Nanobody substitutions at the surface of a sigma-70 region 4 domain protein

Target, an RNA polymerase sigma-70 region 4 domain-containing protein from Eubacterium: MDTKKMFEEYWNNKAKIVLCENLIENRKMDMLPSMTQTLSHAPKGKGNESGVERSVIDRMEDDLIISYTNTMEKAKASITAVDKLLKVLNPKARGIVEERYIEKGTVEEIAEKFDLSVSTVNRTIKNTFETLDRISQYIV

Starting binder, a 115-residue nanobody (VHH): QVQLQESGGGLVQAGGSLRLSCAASGSVARSSLTTWYRQAPGKQREWVATMYAPGGKYYASSVEGRFTLSRDNAKNTVYLQMNSLKPEDTAVYYCNLLKYSDSYWGQGTQVTVSS

The site is largely helical, comprising a target stretch from Tyr10 to Asn26 and a second patch around Ile102, Lys104 and Glu109. The binder's CDR2 and framework lie along the first, CDR3 touches the second, and CDR1 reaches both. Residues are numbered sequentially along each chain, without an antibody numbering scheme. Every structure and outcome described here is computed, not measured. Each round modifies the reference, the best design up to that point, and is compared with it.

1. S31P/S101R changes CDR1 Ser31, which rests against target Trp11 and Lys104, and CDR3 Ser101, which grazes target Lys14. The modelled interface improves, and the pair enters the reference. Pro31 keeps the Lys104 contact, while Arg101 reaches loosely toward target Asp83, Leu86 and Glu98. Proline may stiffen its loop and arginine may suit the acidic neighbors, but their contributions cannot be separated.

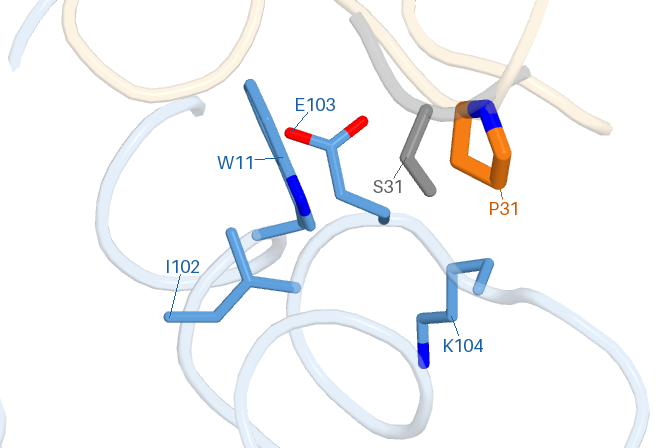
S31P beside target Trp11, Ile102, Glu103 and Lys104, with the old side chain gray, the new one orange and target residues blue. Each close-up shows one of several predicted models, with close polar atoms joined by dashes; some don't hold up in repeat predictions, and the text doesn't count them.

2. L33I alters the branching of a CDR1 side chain that contacts target Ala15 and Val18. The result is a predicted gain, and Ile33 is kept. It adds a contact with target Trp11, and binder Tyr100 now lies against target Glu98. Branching closer to the backbone probably fits this nonpolar helix face better.

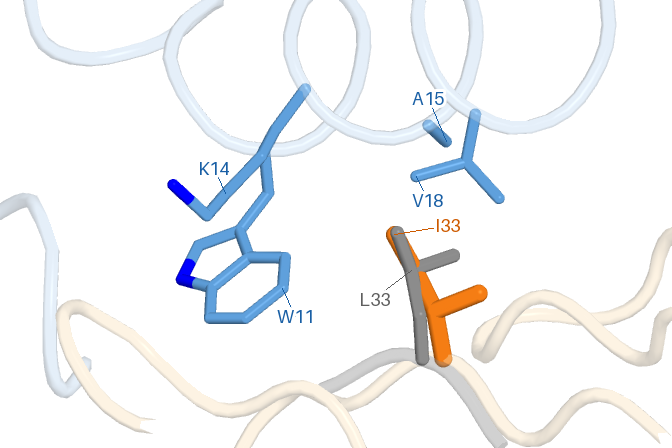
L33I with target Trp11, Lys14, Ala15 and Val18.

3. I33Y puts an aromatic ring where isoleucine meets target Trp11, Ala15 and Val18. Predicted binding is much weaker, and the reference stands. Tyr33 loses Trp11, while binder Pro31 leaves target Lys104 and the hydrogen bonds from binder Ser61 and Tyr100 to target Asn26 and Glu98 disappear. The ring seems too bulky for the space.

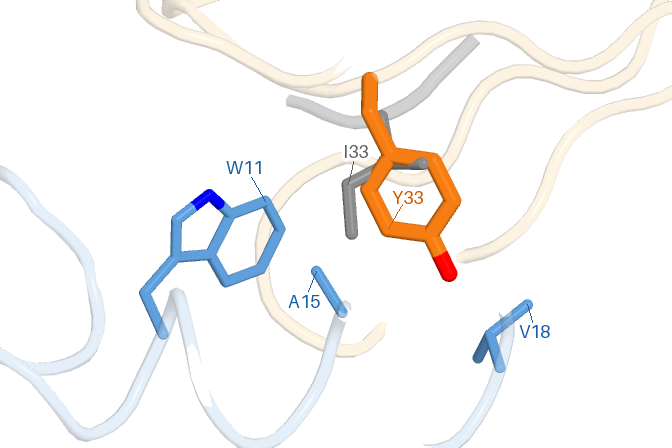
I33Y near target Trp11, Ala15 and Val18, with the old binder laid onto the new pose.

4. P54D/K99Q replaces CDR2 Pro54, which has no steady target contact, and CDR3 Lys99, which brushes target Trp11 and Lys14. The pair is predicted to destabilize the complex markedly and is dropped. Asp54 finds no partner and Gln99 only skims Trp11. Binder Tyr52 gains target Leu19 but loses its hydrogen bond to Asn12, and binder Tyr100 parts from target Glu98. The damage appears indirect, and neither substitution can be singled out.

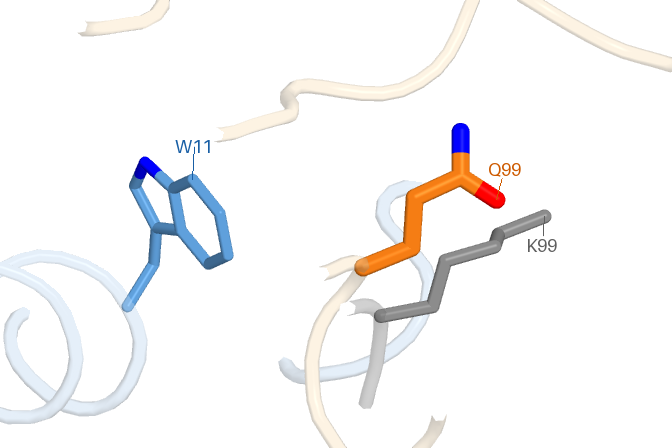
K99Q next to target Trp11.

5. A29S/Y52A changes CDR1 Ala29, which lacks a steady contact, and CDR2 Tyr52, which covers target Trp11, Asn12 and Ala15 and hydrogen-bonds to Asn12. Predicted binding is stronger, and both are carried forward. Ser29 stays clear of the target and Ala52 only grazes Ala15. The contacts do not explain the gain, although the tyrosine is evidently dispensable.

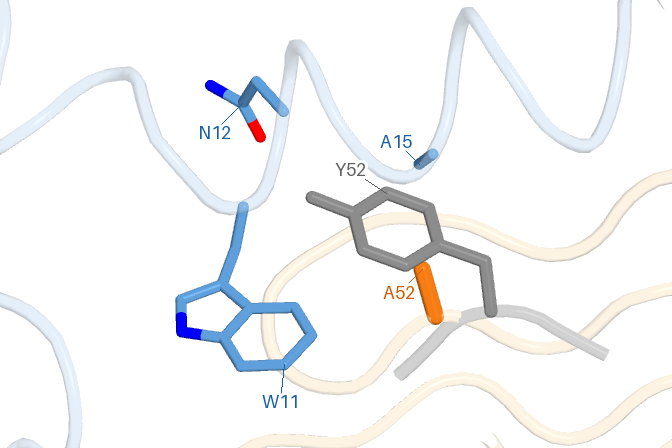
Y52A with target Trp11, Asn12 and Ala15.

6. P31F/Y100P replaces Pro31, now against target Trp11, Glu103 and Lys104, and Tyr100, which contacts target Tyr10, Glu98 and Ile102 and hydrogen-bonds to Glu98. The modelled interface deteriorates sharply, so neither is kept. Phe31 loses Glu103, and Pro100 touches only Trp11 and Ile102. Binder Tyr37 also leaves target Asn22, despite new hydrogen bonds elsewhere. Removing the ring that spans Tyr10 and Glu98 is a plausible contributor.

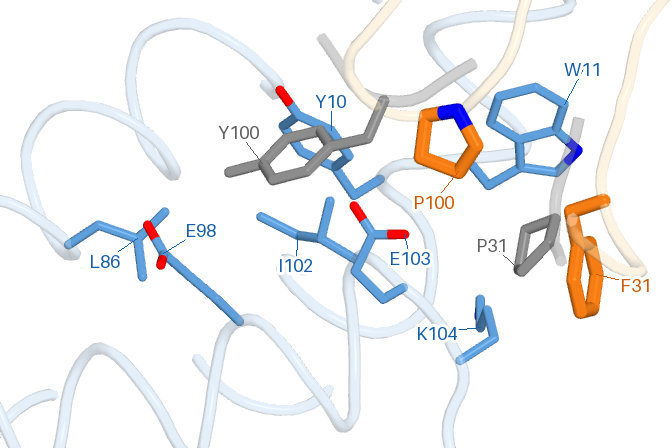
Y100P and P31F among target Tyr10, Trp11, Glu98, Ile102, Glu103 and Lys104.

7. P54D/D102G revisits Pro54, which by now leans on target Trp11, and changes CDR3 Asp102, which has no steady contact. The pair is predicted to be helpful and joins the reference. Asp54 lightly touches target Asn12 and Gly102 makes no steady contact, but binder Thr50 and Ala53 gain target Leu19 and Trp11, respectively. CDR2 may settle more closely on the helix. The contrast with round 4 could reflect either the accompanying substitution or the changed reference.

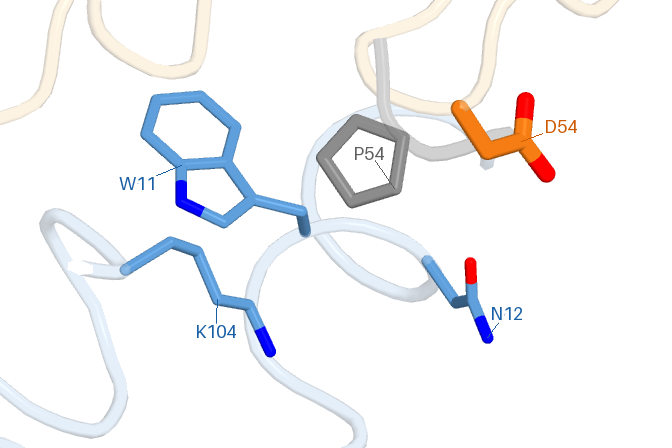
P54D near target Trp11, Asn12 and Lys104.

8. P31Y/Y100V alters Pro31, on target Trp11, Glu103 and Lys104, and Tyr100, on target Tyr10, Glu98, Ile102 and Glu103. A large predicted loss follows, and the reference is retained. Tyr31 gives up Glu103, Val100 reaches only Trp11 and Ile102, and binder Arg101 loses its salt bridge to target Glu98. As in round 6, a compact residue at position 100 probably leaves space unfilled, though position 31 may share responsibility.

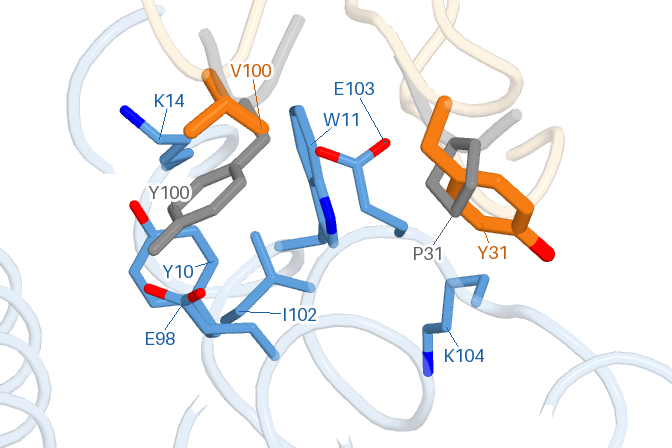
Y100V and P31Y among target Tyr10, Trp11, Glu98, Ile102, Glu103 and Lys104.

9. Y58V/Y100R removes two rings, CDR2 Tyr58 on target Leu19 and Tyr100 with its hydrogen bond to target Glu98. Predicted binding weakens, and the pair is set aside. Val58 still touches Leu19. Arg100 contacts target Tyr10, Trp11 and Ile102, hydrogen-bonds to Lys14 through its backbone, and forms salt bridges with Asp83 and Glu98, while binder Arg101 loses its own bridge to Glu98. The arginines may compete, and valine may cover Leu19 less well.

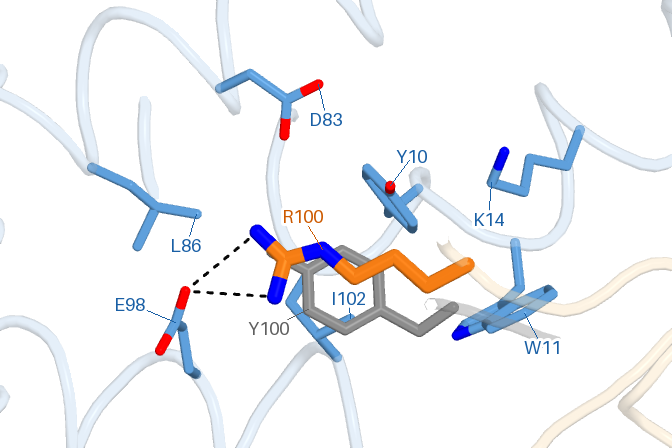
Y100R with target Tyr10, Trp11, Lys14, Asp83, Glu98 and Ile102.

10. P31L/I33L places leucine at two CDR1 positions, where Pro31 meets target Trp11, Glu103 and Lys104 and Ile33 meets target Trp11, Lys14, Ala15 and Val18. This is predicted to be harmful and is not adopted. The pose shifts, leaving Leu31 without a steady contact and Leu33 off Val18. Binder Arg30 gains target Lys104, but binder Tyr37 loses target Asn22. Side-chain shape seems to matter here beyond hydrophobicity.

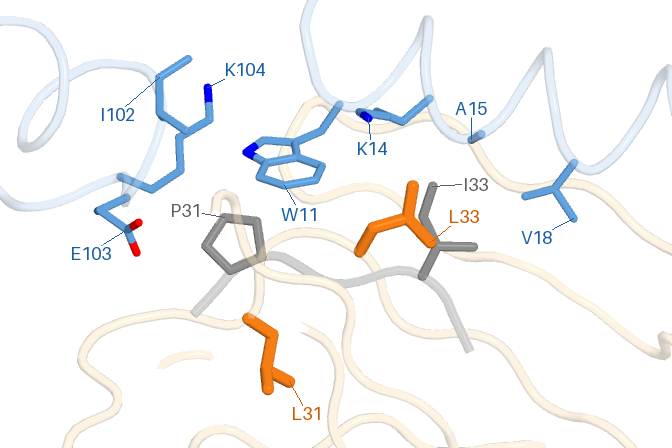
I33L and P31L with target Trp11, Lys14, Ala15, Val18, Glu103 and Lys104.

11. R30L/Y100W enlarges the ring lying against target Tyr10, Glu98, Ile102 and Glu103. It also replaces CDR1 Arg30, which forms a salt bridge with target Glu109 and a hydrogen bond to the Glu103 backbone. The modelled interface deteriorates, leaving the reference unchanged. Trp100 keeps those neighbors, adds Trp11 and hydrogen-bonds to Tyr10 instead of Glu98, whereas Leu30 only brushes Glu103. The lost charge pair is the likelier cause, though it is not isolated.

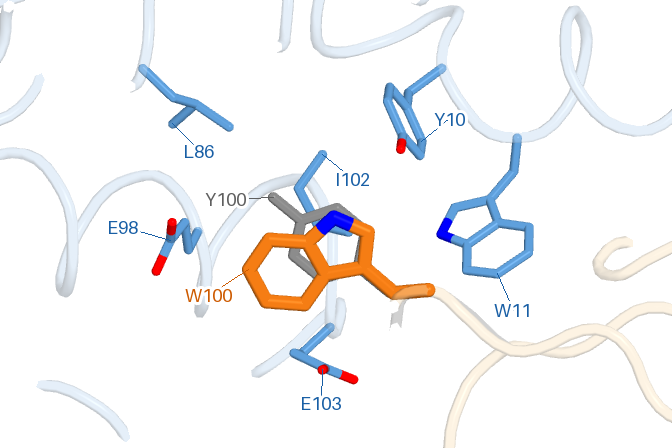
Y100W among target Tyr10, Trp11, Leu86, Glu98, Ile102 and Glu103.

12. I33V/Y58T shortens Ile33, on target Trp11, Lys14, Ala15 and Val18, and Tyr58, on target Leu19. The outcome is a predicted loss, and both are discarded. Val33 no longer reaches Lys14 or Val18, while Thr58 remains on Leu19. Reduced nonpolar coverage at either position could be responsible.

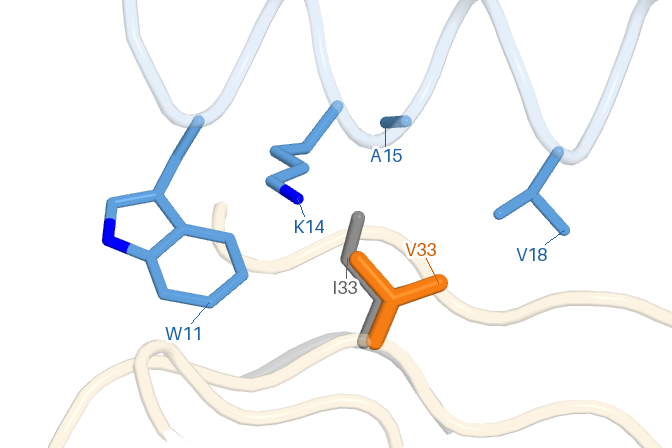
I33V with target Trp11, Lys14, Ala15 and Val18.

13. R30S/A52F changes Arg30, the partner of target Glu103 and Glu109, and Ala52, which grazes target Ala15. The pair is predicted to destabilize the complex and is not kept. Ser30 hydrogen-bonds to Glu103 but loses the Glu109 salt bridge. Phe52 contacts Ala15 and Leu19, binder Thr50 leaves Leu19, and the framework gains target Asn26 while Tyr37 loses target Asn22. Both the missing charge and crowding at position 52 may contribute.

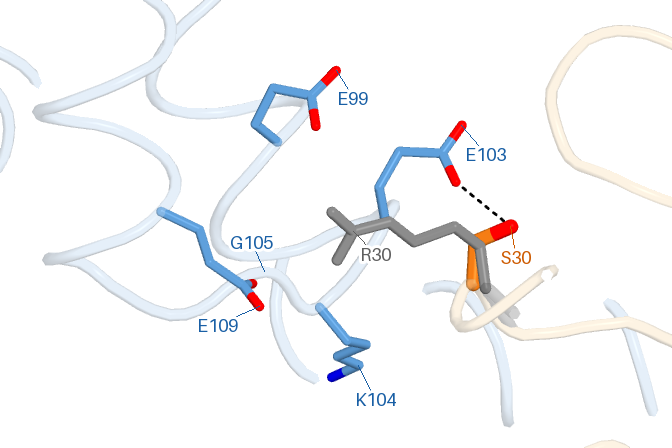
R30S near target Glu103, Lys104 and Glu109.

14. I33L/A52T modifies two residues that flank target Ala15, with Ile33 also touching target Trp11, Lys14 and Val18. Predicted binding is weaker, so the reference stays. Leu33 keeps the same neighbors and Thr52 presses on Ala15, but the framework again exchanges target Asn22 for Asn26. Added bulk at position 52 may nudge the binder along the helix, and round 2 already favors isoleucine over leucine.

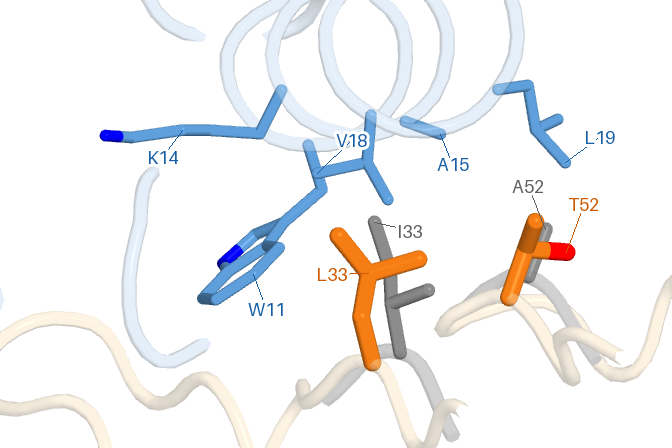
I33L and A52T with target Trp11, Lys14, Ala15, Val18 and Leu19.

15. P31F alone replaces the proline that sits against target Trp11, Glu103 and Lys104. It gives a predicted loss and is dropped. Phe31 retains Trp11 and Lys104, but neither it nor binder Arg30 or Tyr100 rests against Glu103 any longer. Proline probably sets a loop shape that seats these residues together. The larger loss in round 6 suggests that Y100P added harm, although that reference differed.

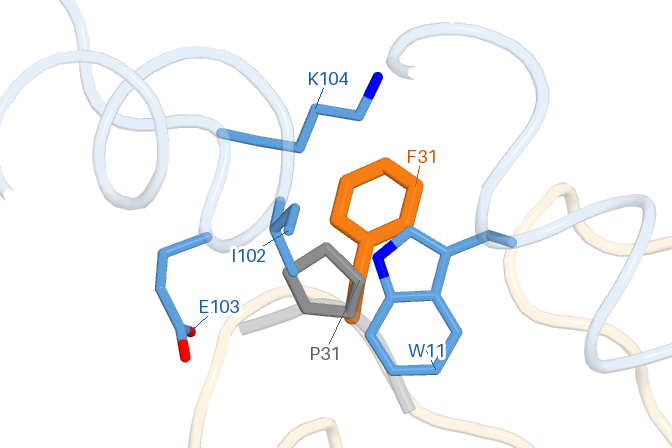
P31F beside target Trp11, Ile102, Glu103 and Lys104.

16. P31G removes the side chain from the same site on target Trp11, Glu103 and Lys104. The modelled interface deteriorates, and proline is retained. Gly31 only skims these residues and Ile102. Binder Arg30 gains Lys104, but it and Tyr100 again lose their packing against Glu103. Since both larger and smaller residues fare worse, proline's compact rigidity is the likely advantage.

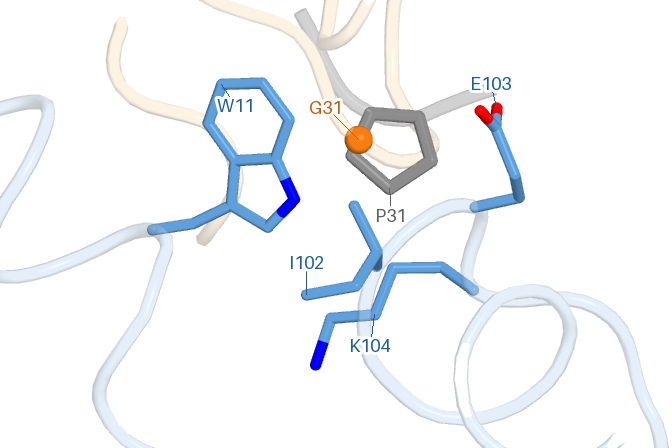
P31G beside target Trp11, Ile102, Glu103 and Lys104.

17. S32R/Y58F changes CDR1 Ser32, which brushes target Trp11, and Tyr58, which lies on target Leu19. The pair is predicted to be harmless but offers no clear gain, so the reference stands. Arg32 remains peripheral and Phe58 keeps Leu19, suggesting that the hydroxyl at position 58 is unnecessary.

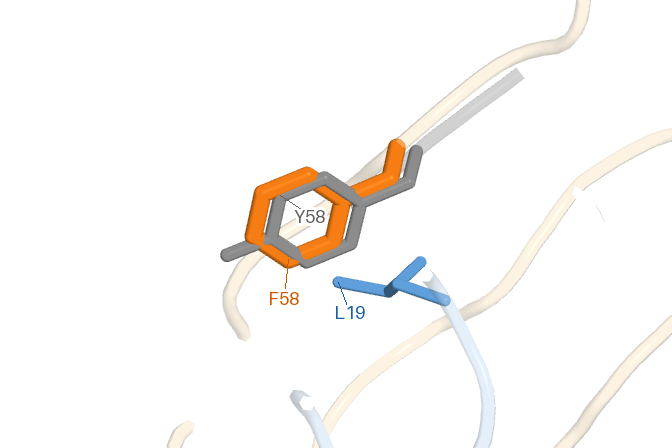
Y58F against target Leu19.

18. Y100F removes the hydroxyl from the residue that hydrogen-bonds to target Glu98 and contacts Tyr10, Ile102 and Glu103. Predicted binding is essentially unchanged, and Tyr100 stays. Phe100 loses the hydrogen bond and Glu103 but still lies against Tyr10, Glu98 and Ile102. The ring therefore appears to supply most of this position's value.

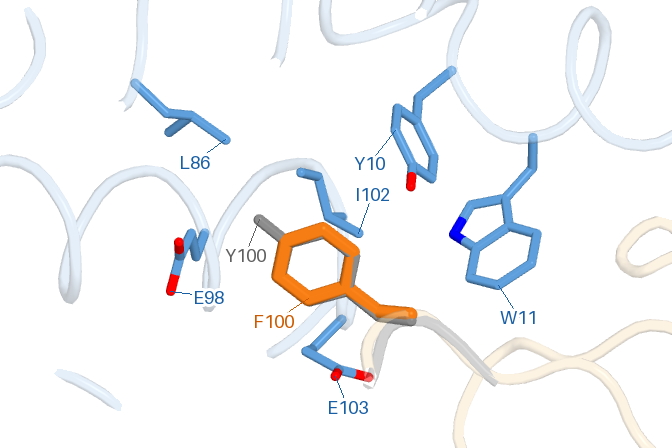
Y100F among target Tyr10, Trp11, Leu86, Glu98, Ile102 and Glu103.

The best design is the reference from round 7, carrying A29S/S31P/L33I/Y52A/P54D/S101R/D102G. Its interface is modelled with confidence, and its predicted binding is much stronger than that of the starting nanobody.

Final binder: QVQLQESGGGLVQAGGSLRLSCAASGSVSRPSITTWYRQAPGKQREWVATMAADGGKYYASSVEGRFTLSRDNAKNTVYLQMNSLKPEDTAVYYCNLLKYRGSYWGQGTQVTVSS

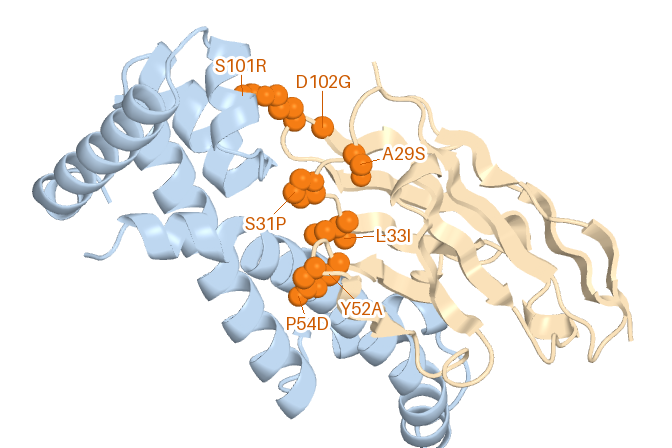
The whole final complex, with the target pale blue, the binder pale orange and side chains that differ from the start as orange spheres.

The predictions favor a binder that fits closely around target Trp11 and along the helix face bearing Ala15, Val18 and Leu19. The clearest preferences, each supported by single substitutions, are a rigid proline at binder position 31 and isoleucine at 33. Position 100 appears to need an aromatic ring against target Tyr10, Glu98 and Ile102, with tyrosine and phenylalanine about equal.

Paired substitutions point more tentatively to a ring at binder position 58 over target Leu19, a small residue at 52, and arginines at 30 and 101 facing target Glu109 and Glu98. Framework Tyr37, Trp47 and Glu46 complete the modelled interface at target Asn22, Leu23 and Met29. The predictions argue against bulky or flexible residues at 31, a ring at 33, small side chains at 100 and loss of the positive charge at 30. Extra contacts alone do not ensure a predicted gain, particularly when they displace existing ones.